Researcher: The target is a Peptidase A2 domain-containing protein from an Anaerolineae bacterium.

Target sequence: MSTRIHLAISKKPARDDPSVIVTRLFTWALFRTFEGIAEPYRAIVDTGAPTSLIPYKIWRHCPVLTLKDIVIQGIADCEECDLPVIEGVIKCTLSDGYTMLPELVIRAHLASEGSDVPLLLGFDAMLERMSLYCAVWDNEAYLELPGNTNK

Starting minibinder: QLRLTAKTMKKFFKDRLKAYKESGSKASKALLKKMKDKYEAQLAEDGDDSEDARELRALMKKV

Structure prediction before any mutation:
């Protein structure tokens, strides 16, 4: 049995040019902390991201399995634009406030302290396991996780 | 496995209510009514009279 959560469609003027409308898809992401309390954060559903990106302020409180240090090269060929991250494994749950998807174990880029990055949900171990429906014209979007046929 | 607190339910409801006010879509309204029914039932079952629960009830009256 599949599980579906609705995504919020955000249309906001660009900060630096109010004549440009930026459309983003959002969901809530909840992370299990060392205290056992889930912390809800707004997350961007980003089909342009191969790997999820999690800000330090979130994962600093979470059990993680660190794999390796990596540096994400910026758009410009410029070392100051590089984004140092830890590749790690973390548990998260997505929700629209009514339905909660089963808890997911994902591989993510864990941003270093001092980096100011958004919470991005990418393909690896996350979106690649789901169906995405996005009809911005009809004001409707959702993620759907197929059921586990082994259970 | 994860249980929502009144604080989290309030945060979710506030966010969804804002999205509905901005879009006016039937899907947003339908989801909001489902959340309201679920949250009211949970607050009643838990007997939750915290400040977060009180504020959440006030928000839900707007739907």
């Amino acid at each position: 049995m599949s599980t579906r959560i609705h995504l919020a469609i955000s249309k906001k003027p660009a900060r630096d040019d109010p004549s440009v409308i930026v459309t983003r898809l959002f969901t809530w992401a909840l992370f299990r902390t060392f205290e056992g309390i889930a912390e809800p954060y707004r997350a961007i559903v980003d089909t342009g991201a191969p790997t999820s990106l999690i800000p330090y302020k979130i994962w600093r409180h979470c059990p993680v399995l660190t794999l390796k240090d990596i540096v994400i090269q910026g758009i410009a060929d410029c070392e100051e634009c590089d984004l140092p991250v830890i590749e790690g494994v973390i548990k998260c749950t997505l929700s629209d406030g009514y339905t909660m998807l089963p808890e997911l174990v994902i591989r993510a880029h864990l941003a270093s302290e001092g980096s100011d990055v958004p919470l991005l949900l990418g393909f690896d171990a996350m979106l690649e396991r789901m169906s995405l429906y996005c009809a911005v014209w009809d004001n409707e979007a959702y993620l759907e996780l197929p059921g586990n046929t082994n259970k | 496995q994860l249980r929502l607190t009144a604080k989290t339910m309030k945060k979710f409801f506030k966010d969804r209510l804002k999205a509905y006010k901005e879009s006016g879509s039937k899907a947003s309204k339908a989801l909001l009514k489902k959340m309201k029914d679920k949250y009211e039932a949970q607050l009643a079952e838990d007997g939750d009279d915290s400040e977060d629960a009180r504020e959440l009830r006030a928000l839900m009256k707007k739907v």

All structures and binding outcomes here are computed predictions, not experimental measurements.

In the first round, does L31Y+M35W retain, exceed or fall short of the starting design's binding?

Modeller: It is predicted to fall short. The binder's L31 rests against target H6, D96 and Y98, which tyrosine only grazes. W35 keeps methionine's contacts with target G97 and Y98 and adds D96, but that may not make up for the looser fit at 31.

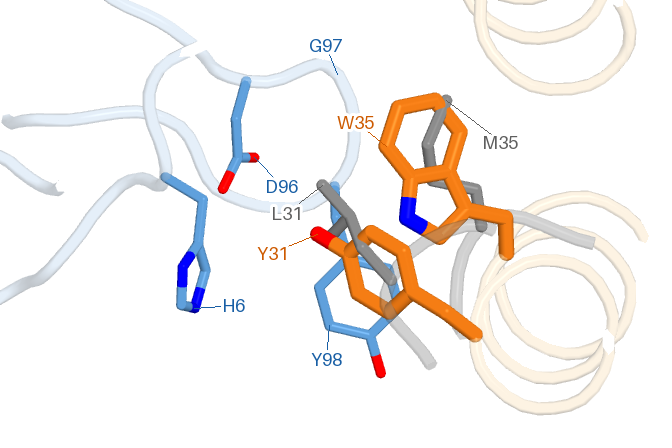
L31Y+M35W near target H6, D96, G97 and Y98, with old side chains in gray, new ones in orange and target residues in blue. These views use one predicted model apiece and draw its polar contacts as dashes; a bond that most other predictions lack is treated as absent in the text.

Researcher: Is binding enhanced by F12W+R16H+L31F+M35Q?

Modeller: No, predicted binding is diminished. W12 keeps phenylalanine's contacts with target W28, L30, P40 and G97 and adds S95, while H16 and Q35 hydrogen-bond to the target backbone at D96 and G97. However, F31 loses target H6, Q35 loses Y98, and binder L2 leaves target A38. The lost packing may outweigh the gains.

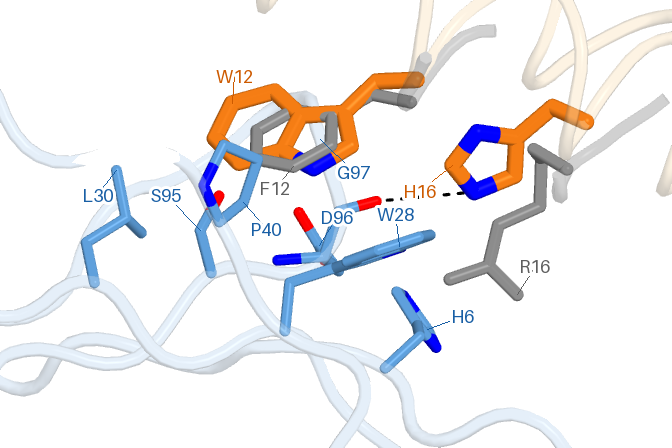
F12W+R16H near target W28, L30, P40, D96 and G97.

Researcher: Does Q1Y+L2Y+L31N+K34I make it a weaker binder?

Modeller: Yes, far weaker in the prediction, with no reliable bound arrangement. Binder Q1 only brushed target R32, but L2 lay against R32, A38 and M100, and L31 and K34 both met Y98. Disturbing both areas together may be too much.

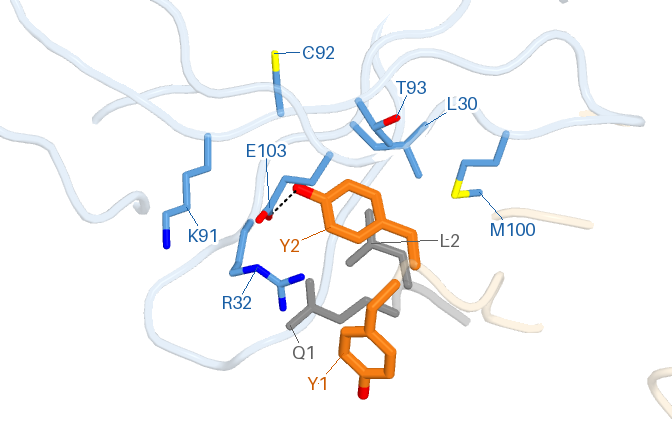
Q1Y+L2Y near target L30, R32, T93 and M100.

Researcher: Would S25N+L31S count as affinity maturation?

Modeller: No, it erodes predicted affinity. Binder S25 lay against target N139 and L31 against H6, D96 and Y98, yet neither replacement keeps a lasting contact. Serine is probably too short to fill leucine's place.

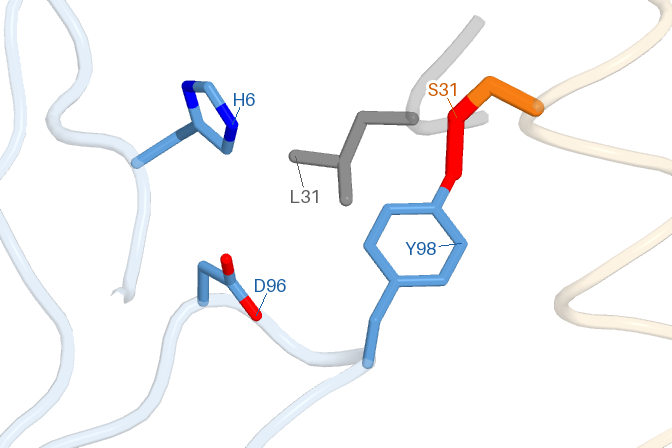
L31S near target H6, D96 and Y98.

Researcher: Is K34E+K38E an upgrade or a downgrade?

Modeller: A large predicted downgrade, leaving the binder's placement uncertain. Both lysines lay along target Y98, and K38 also hydrogen-bonded to its backbone. Glutamate is shorter and oppositely charged, which may suit that aromatic ring poorly.

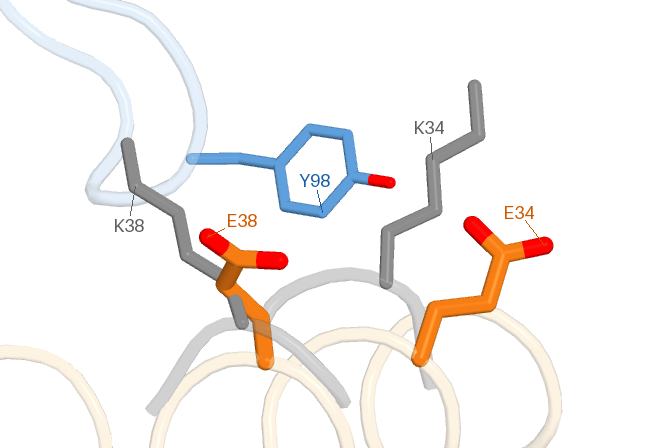
K34E+K38E beside target Y98.

Researcher: What happens to binding with K34A+M35N?

Modeller: It is expected to deteriorate sharply, and no dependable complex emerges. Binder K34 and M35 both covered target Y98, with M35 also meeting G97. Shorter side chains would plausibly leave that patch bare.

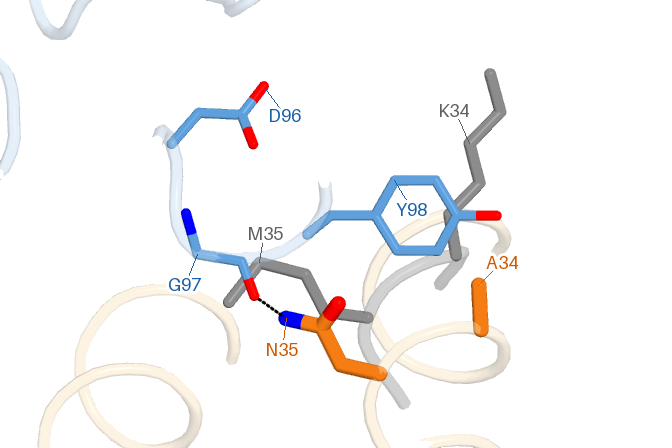
K34A+M35N near target D96, G97 and Y98.

Researcher: Does L2I+F12Y+L31M+Y39L match, exceed or fall short of the best design so far?

Modeller: It falls far short in the prediction, without a trustworthy binding position. The changes alter three of the binder's nonpolar contact residues and remove Y39's hydrogen bond to the backbone of target G97. The loss cannot be pinned on any one.

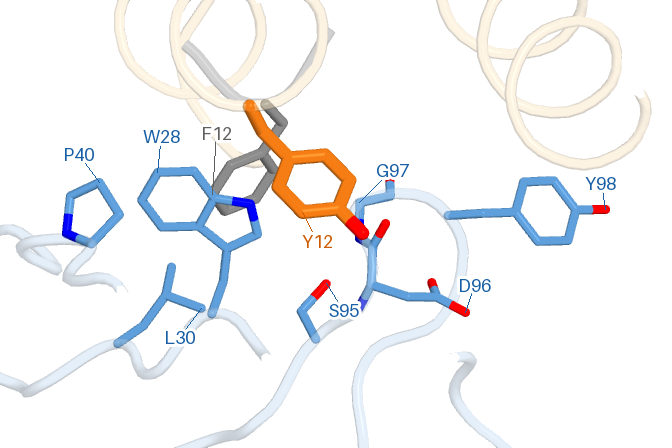
F12Y, laid onto the earlier design's pose, near target W28, L30, P40 and G97.

Researcher: Does T8I+E22G enhance binding?

Modeller: No, computed binding is diminished. Binder I8 meets target P40 as threonine did, position 22 has no regular contact either way, and binder S23 gains a hydrogen bond to target N139. These contacts don't explain the decline, though glycine may destabilize the first helix.

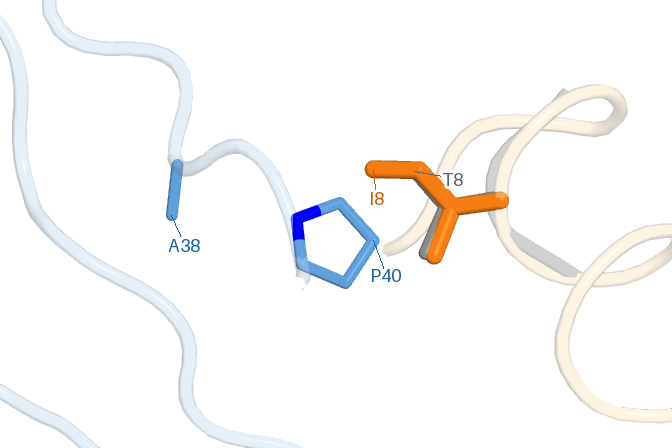
T8I near target A38 and P40.

Researcher: Does A19W+M35K weaken the binder?

Modeller: Yes, predicted binding is much weaker, and the docking is unresolved. Binder A19 had no consistent target contact, whereas M35 sat against target G97 and Y98. A charge may be unwelcome there, or tryptophan too bulky at 19.

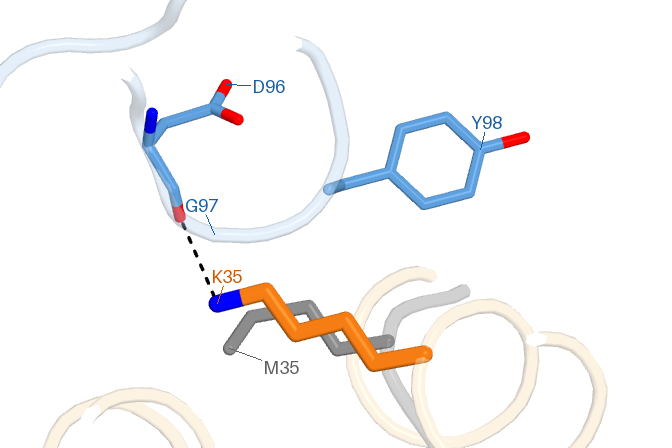
M35K near target D96, G97 and Y98.

Researcher: Would Q1E+K34R mature affinity?

Modeller: No, modelled affinity erodes. Binder E1 skims target R32 as glutamine did, and R34 lies on target Y98 as lysine did, so the contacts offer no explanation.

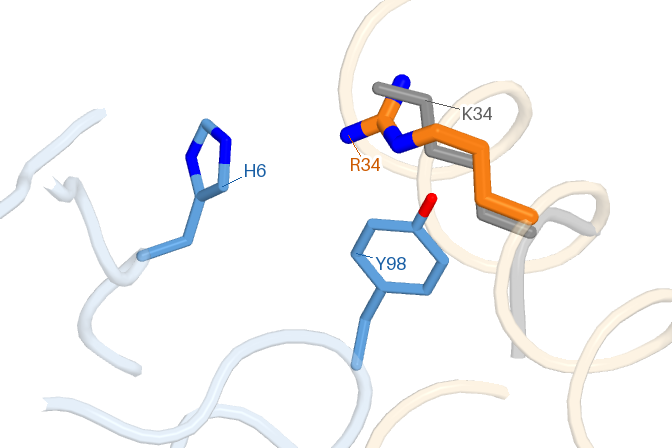
K34R near target H6 and Y98.

Researcher: Is R16F+K38F a step up or down?

Modeller: A long step down by prediction, with no convincing bound structure. Binder R16 only grazed target H6, A8 and D96, but K38 hydrogen-bonded to the backbone of target Y98. Phenylalanine's side chain cannot do that, which may contribute.

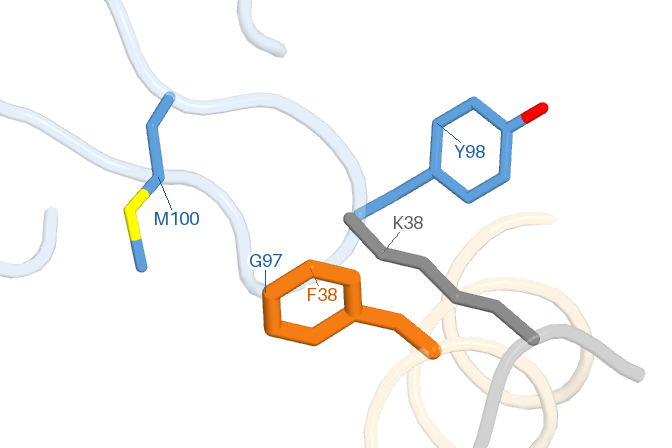
K38F near target G97, Y98 and M100.

Researcher: What becomes of binding with L31Q+K34I?

Modeller: It is predicted to deteriorate. Both new residues touch target Y98, and Q31 adds a hydrogen bond to it involving the backbone. But leucine's contacts with target H6 and D96 are gone, possibly the greater cost. The starting design is still the best so far.

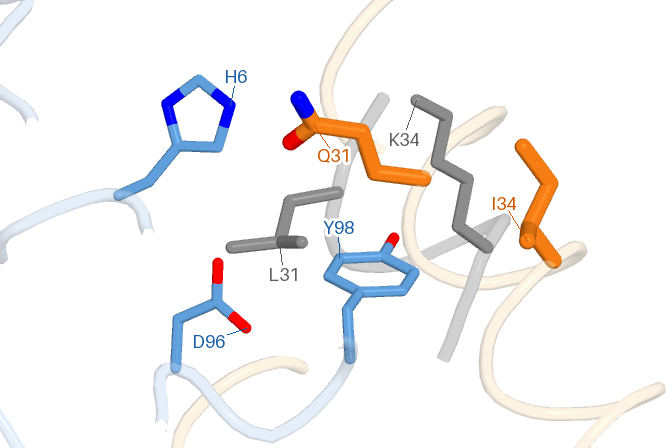
L31Q+K34I near target H6, D96 and Y98.

Researcher: Does F12M+R16N retain, exceed or fall short of that design's binding?

Modeller: It is predicted to exceed it, and becomes the best design so far. Binder N16 hydrogen-bonds to the backbone of target D96, which arginine scarcely touched. M12 keeps target W28 and P40 but gives up L30 and G97, and binder L31 loses target Y98. Flexible methionine and compact asparagine may fit well together. The bond alone seems insufficient, since H16 made it in a poorer variant.

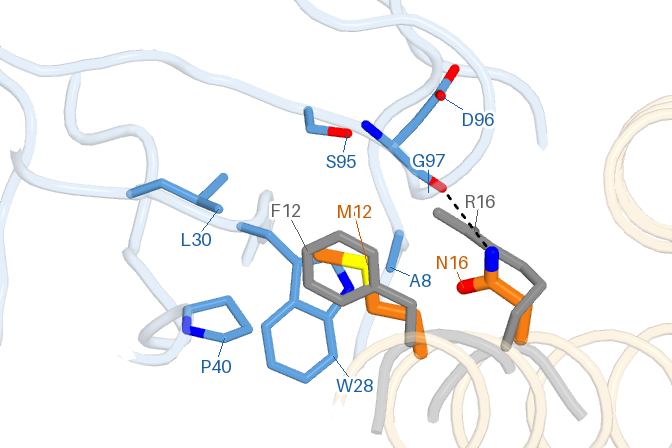
F12M+R16N near target W28, L30, P40, D96 and G97.

Researcher: Is binding enhanced by adding K11E+Y39F?

Modeller: No, it is expected to diminish. Binder K11 lay against target W28, which glutamate hardly reaches. F39 lacks tyrosine's hydroxyl and loses the hydrogen bond to the backbone of target G97. Either loss could be responsible.

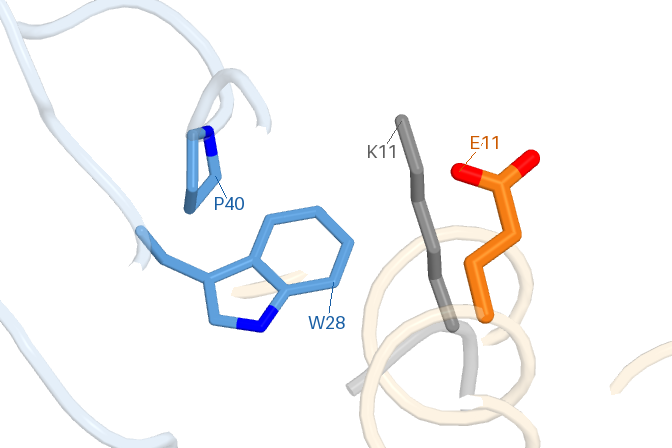
K11E near target W28 and P40.

Researcher: Does D15W+K38Q make it a weaker binder?

Modeller: No, a far stronger one in the prediction, and both changes are kept. Where binder D15 rested only on target W28, tryptophan spreads across A8, F26, W28 and R42. Q38 preserves lysine's packing and hydrogen bond at target Y98. Binder N16 gains a hydrogen bond to target W28, and binder K18 no longer sits near the like charge of target K12. The big ring covering an aromatic patch is a plausible cause, though it isn't tested alone.

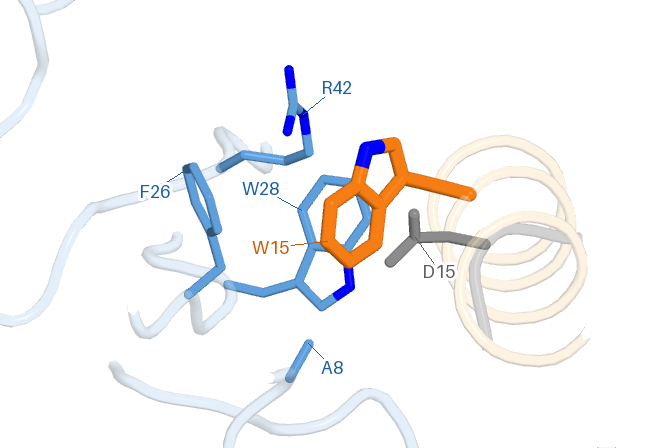
D15W near target A8, F26, W28 and R42.

Researcher: Would M12F+N16R, restoring the original pair, now mature affinity?

Modeller: No, it severely erodes predicted affinity. Binder F12 regains target L30, but R16 loses asparagine's hydrogen bonds to target W28 and D96. Binder K11 also loses its bond to the backbone of target P40, and S25 leaves target N139. This supports M12 and N16 as a pair, without separating their roles.

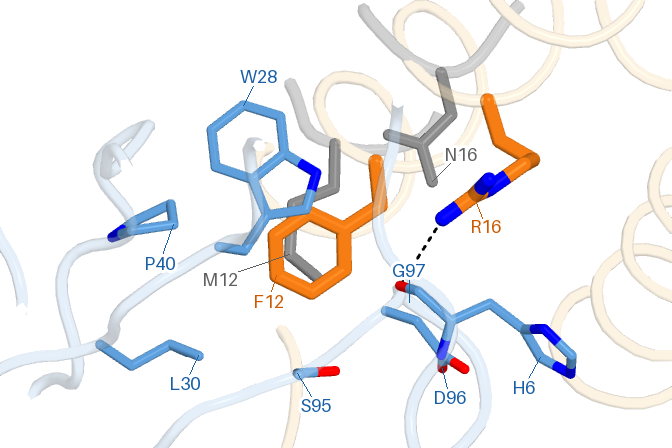
M12F+N16R near target W28, L30, P40, D96 and G97.

Researcher: Is T8A+K18D+S28M+K29L an upgrade or a downgrade?

Modeller: A predicted upgrade, and all four carry forward. Binder M28 reaches target H6 and A8, where serine made no lasting contact. The binder's A8 still meets target P40, while positions 18 and 29 stay clear of the target. Methionine's longer reach may be the benefit, but the other changes could contribute.

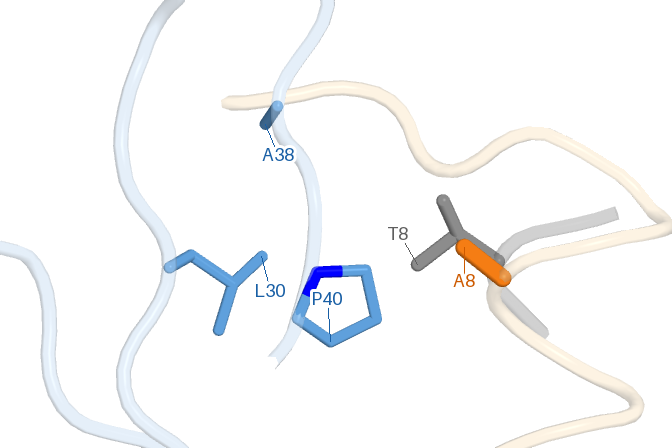
T8A near target L30, A38 and P40.

Researcher: What happens to binding with A27N+L31I?

Modeller: It is expected to stay about level, so neither change is kept. Binder N27 settles against target H6, which alanine only brushed, and I31 keeps leucine's contacts with H6 and D96. Meanwhile binder M28 loses target H6, M12 loses G97, and S25 loses its hydrogen bond to N139. Gains and losses may cancel.

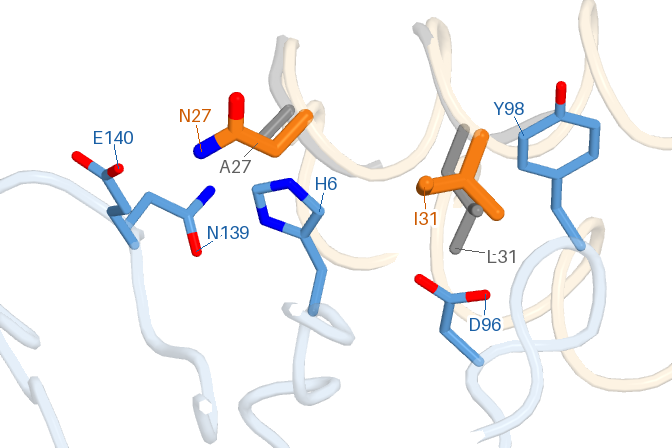
A27N+L31I near target H6, D96, Y98 and N139.

Researcher: Which design is best overall?

Modeller: The one carrying F12M+R16N, D15W+K38Q and T8A+K18D+S28M+K29L. It is predicted to bind far better than the start, with a confidently modelled interface.

Its sequence is: QLRLTAKAMKKMFKWNLDAYKESGSKAMLALLKKMKDQYEAQLAEDGDDSEDARELRALMKKV

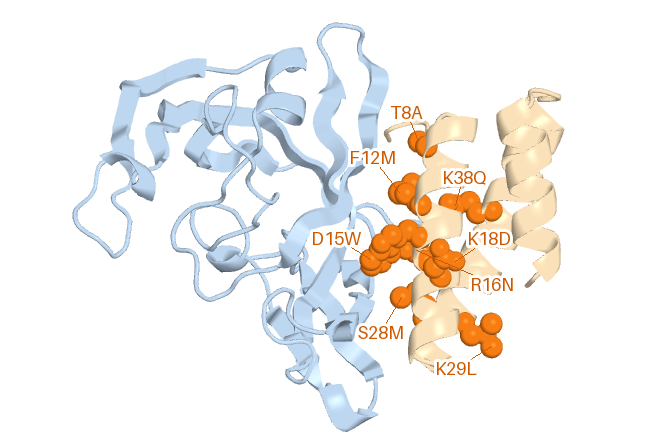
The whole final complex, with the target in pale blue, the binder in pale orange and side chains that differ from the start as orange spheres.

Researcher: What does this target want from a binder?

Modeller: The predictions favor covering its strands around F26, W28 and P40 while gripping its D96 to Y98 loop, though these preferences all come from combined changes.

On the binder's first helix, they favor a large aromatic at 15 over target F26 and W28, flexible methionine at 12, and asparagine at 16 bonding to target W28 and the D96 backbone. Lysine at 11 also lies along target W28, and alanine suffices at 8. Ahead of that helix, binder L2 and L4 cover target M100.

On the second helix, they favor methionine at 28 and leucine or isoleucine at 31, near target H6. Binder K34 and M35 supply long side chains against target Y98, while Q38 and Y39 hydrogen-bond to the target backbone at Y98 and G97.

The predictions discourage aromatic or polar residues at binder position 31, replacing K34 or M35, glutamate at 11 or 38, removing the hydrogen-bonding groups at 38 and 39, and returning to F12 with R16.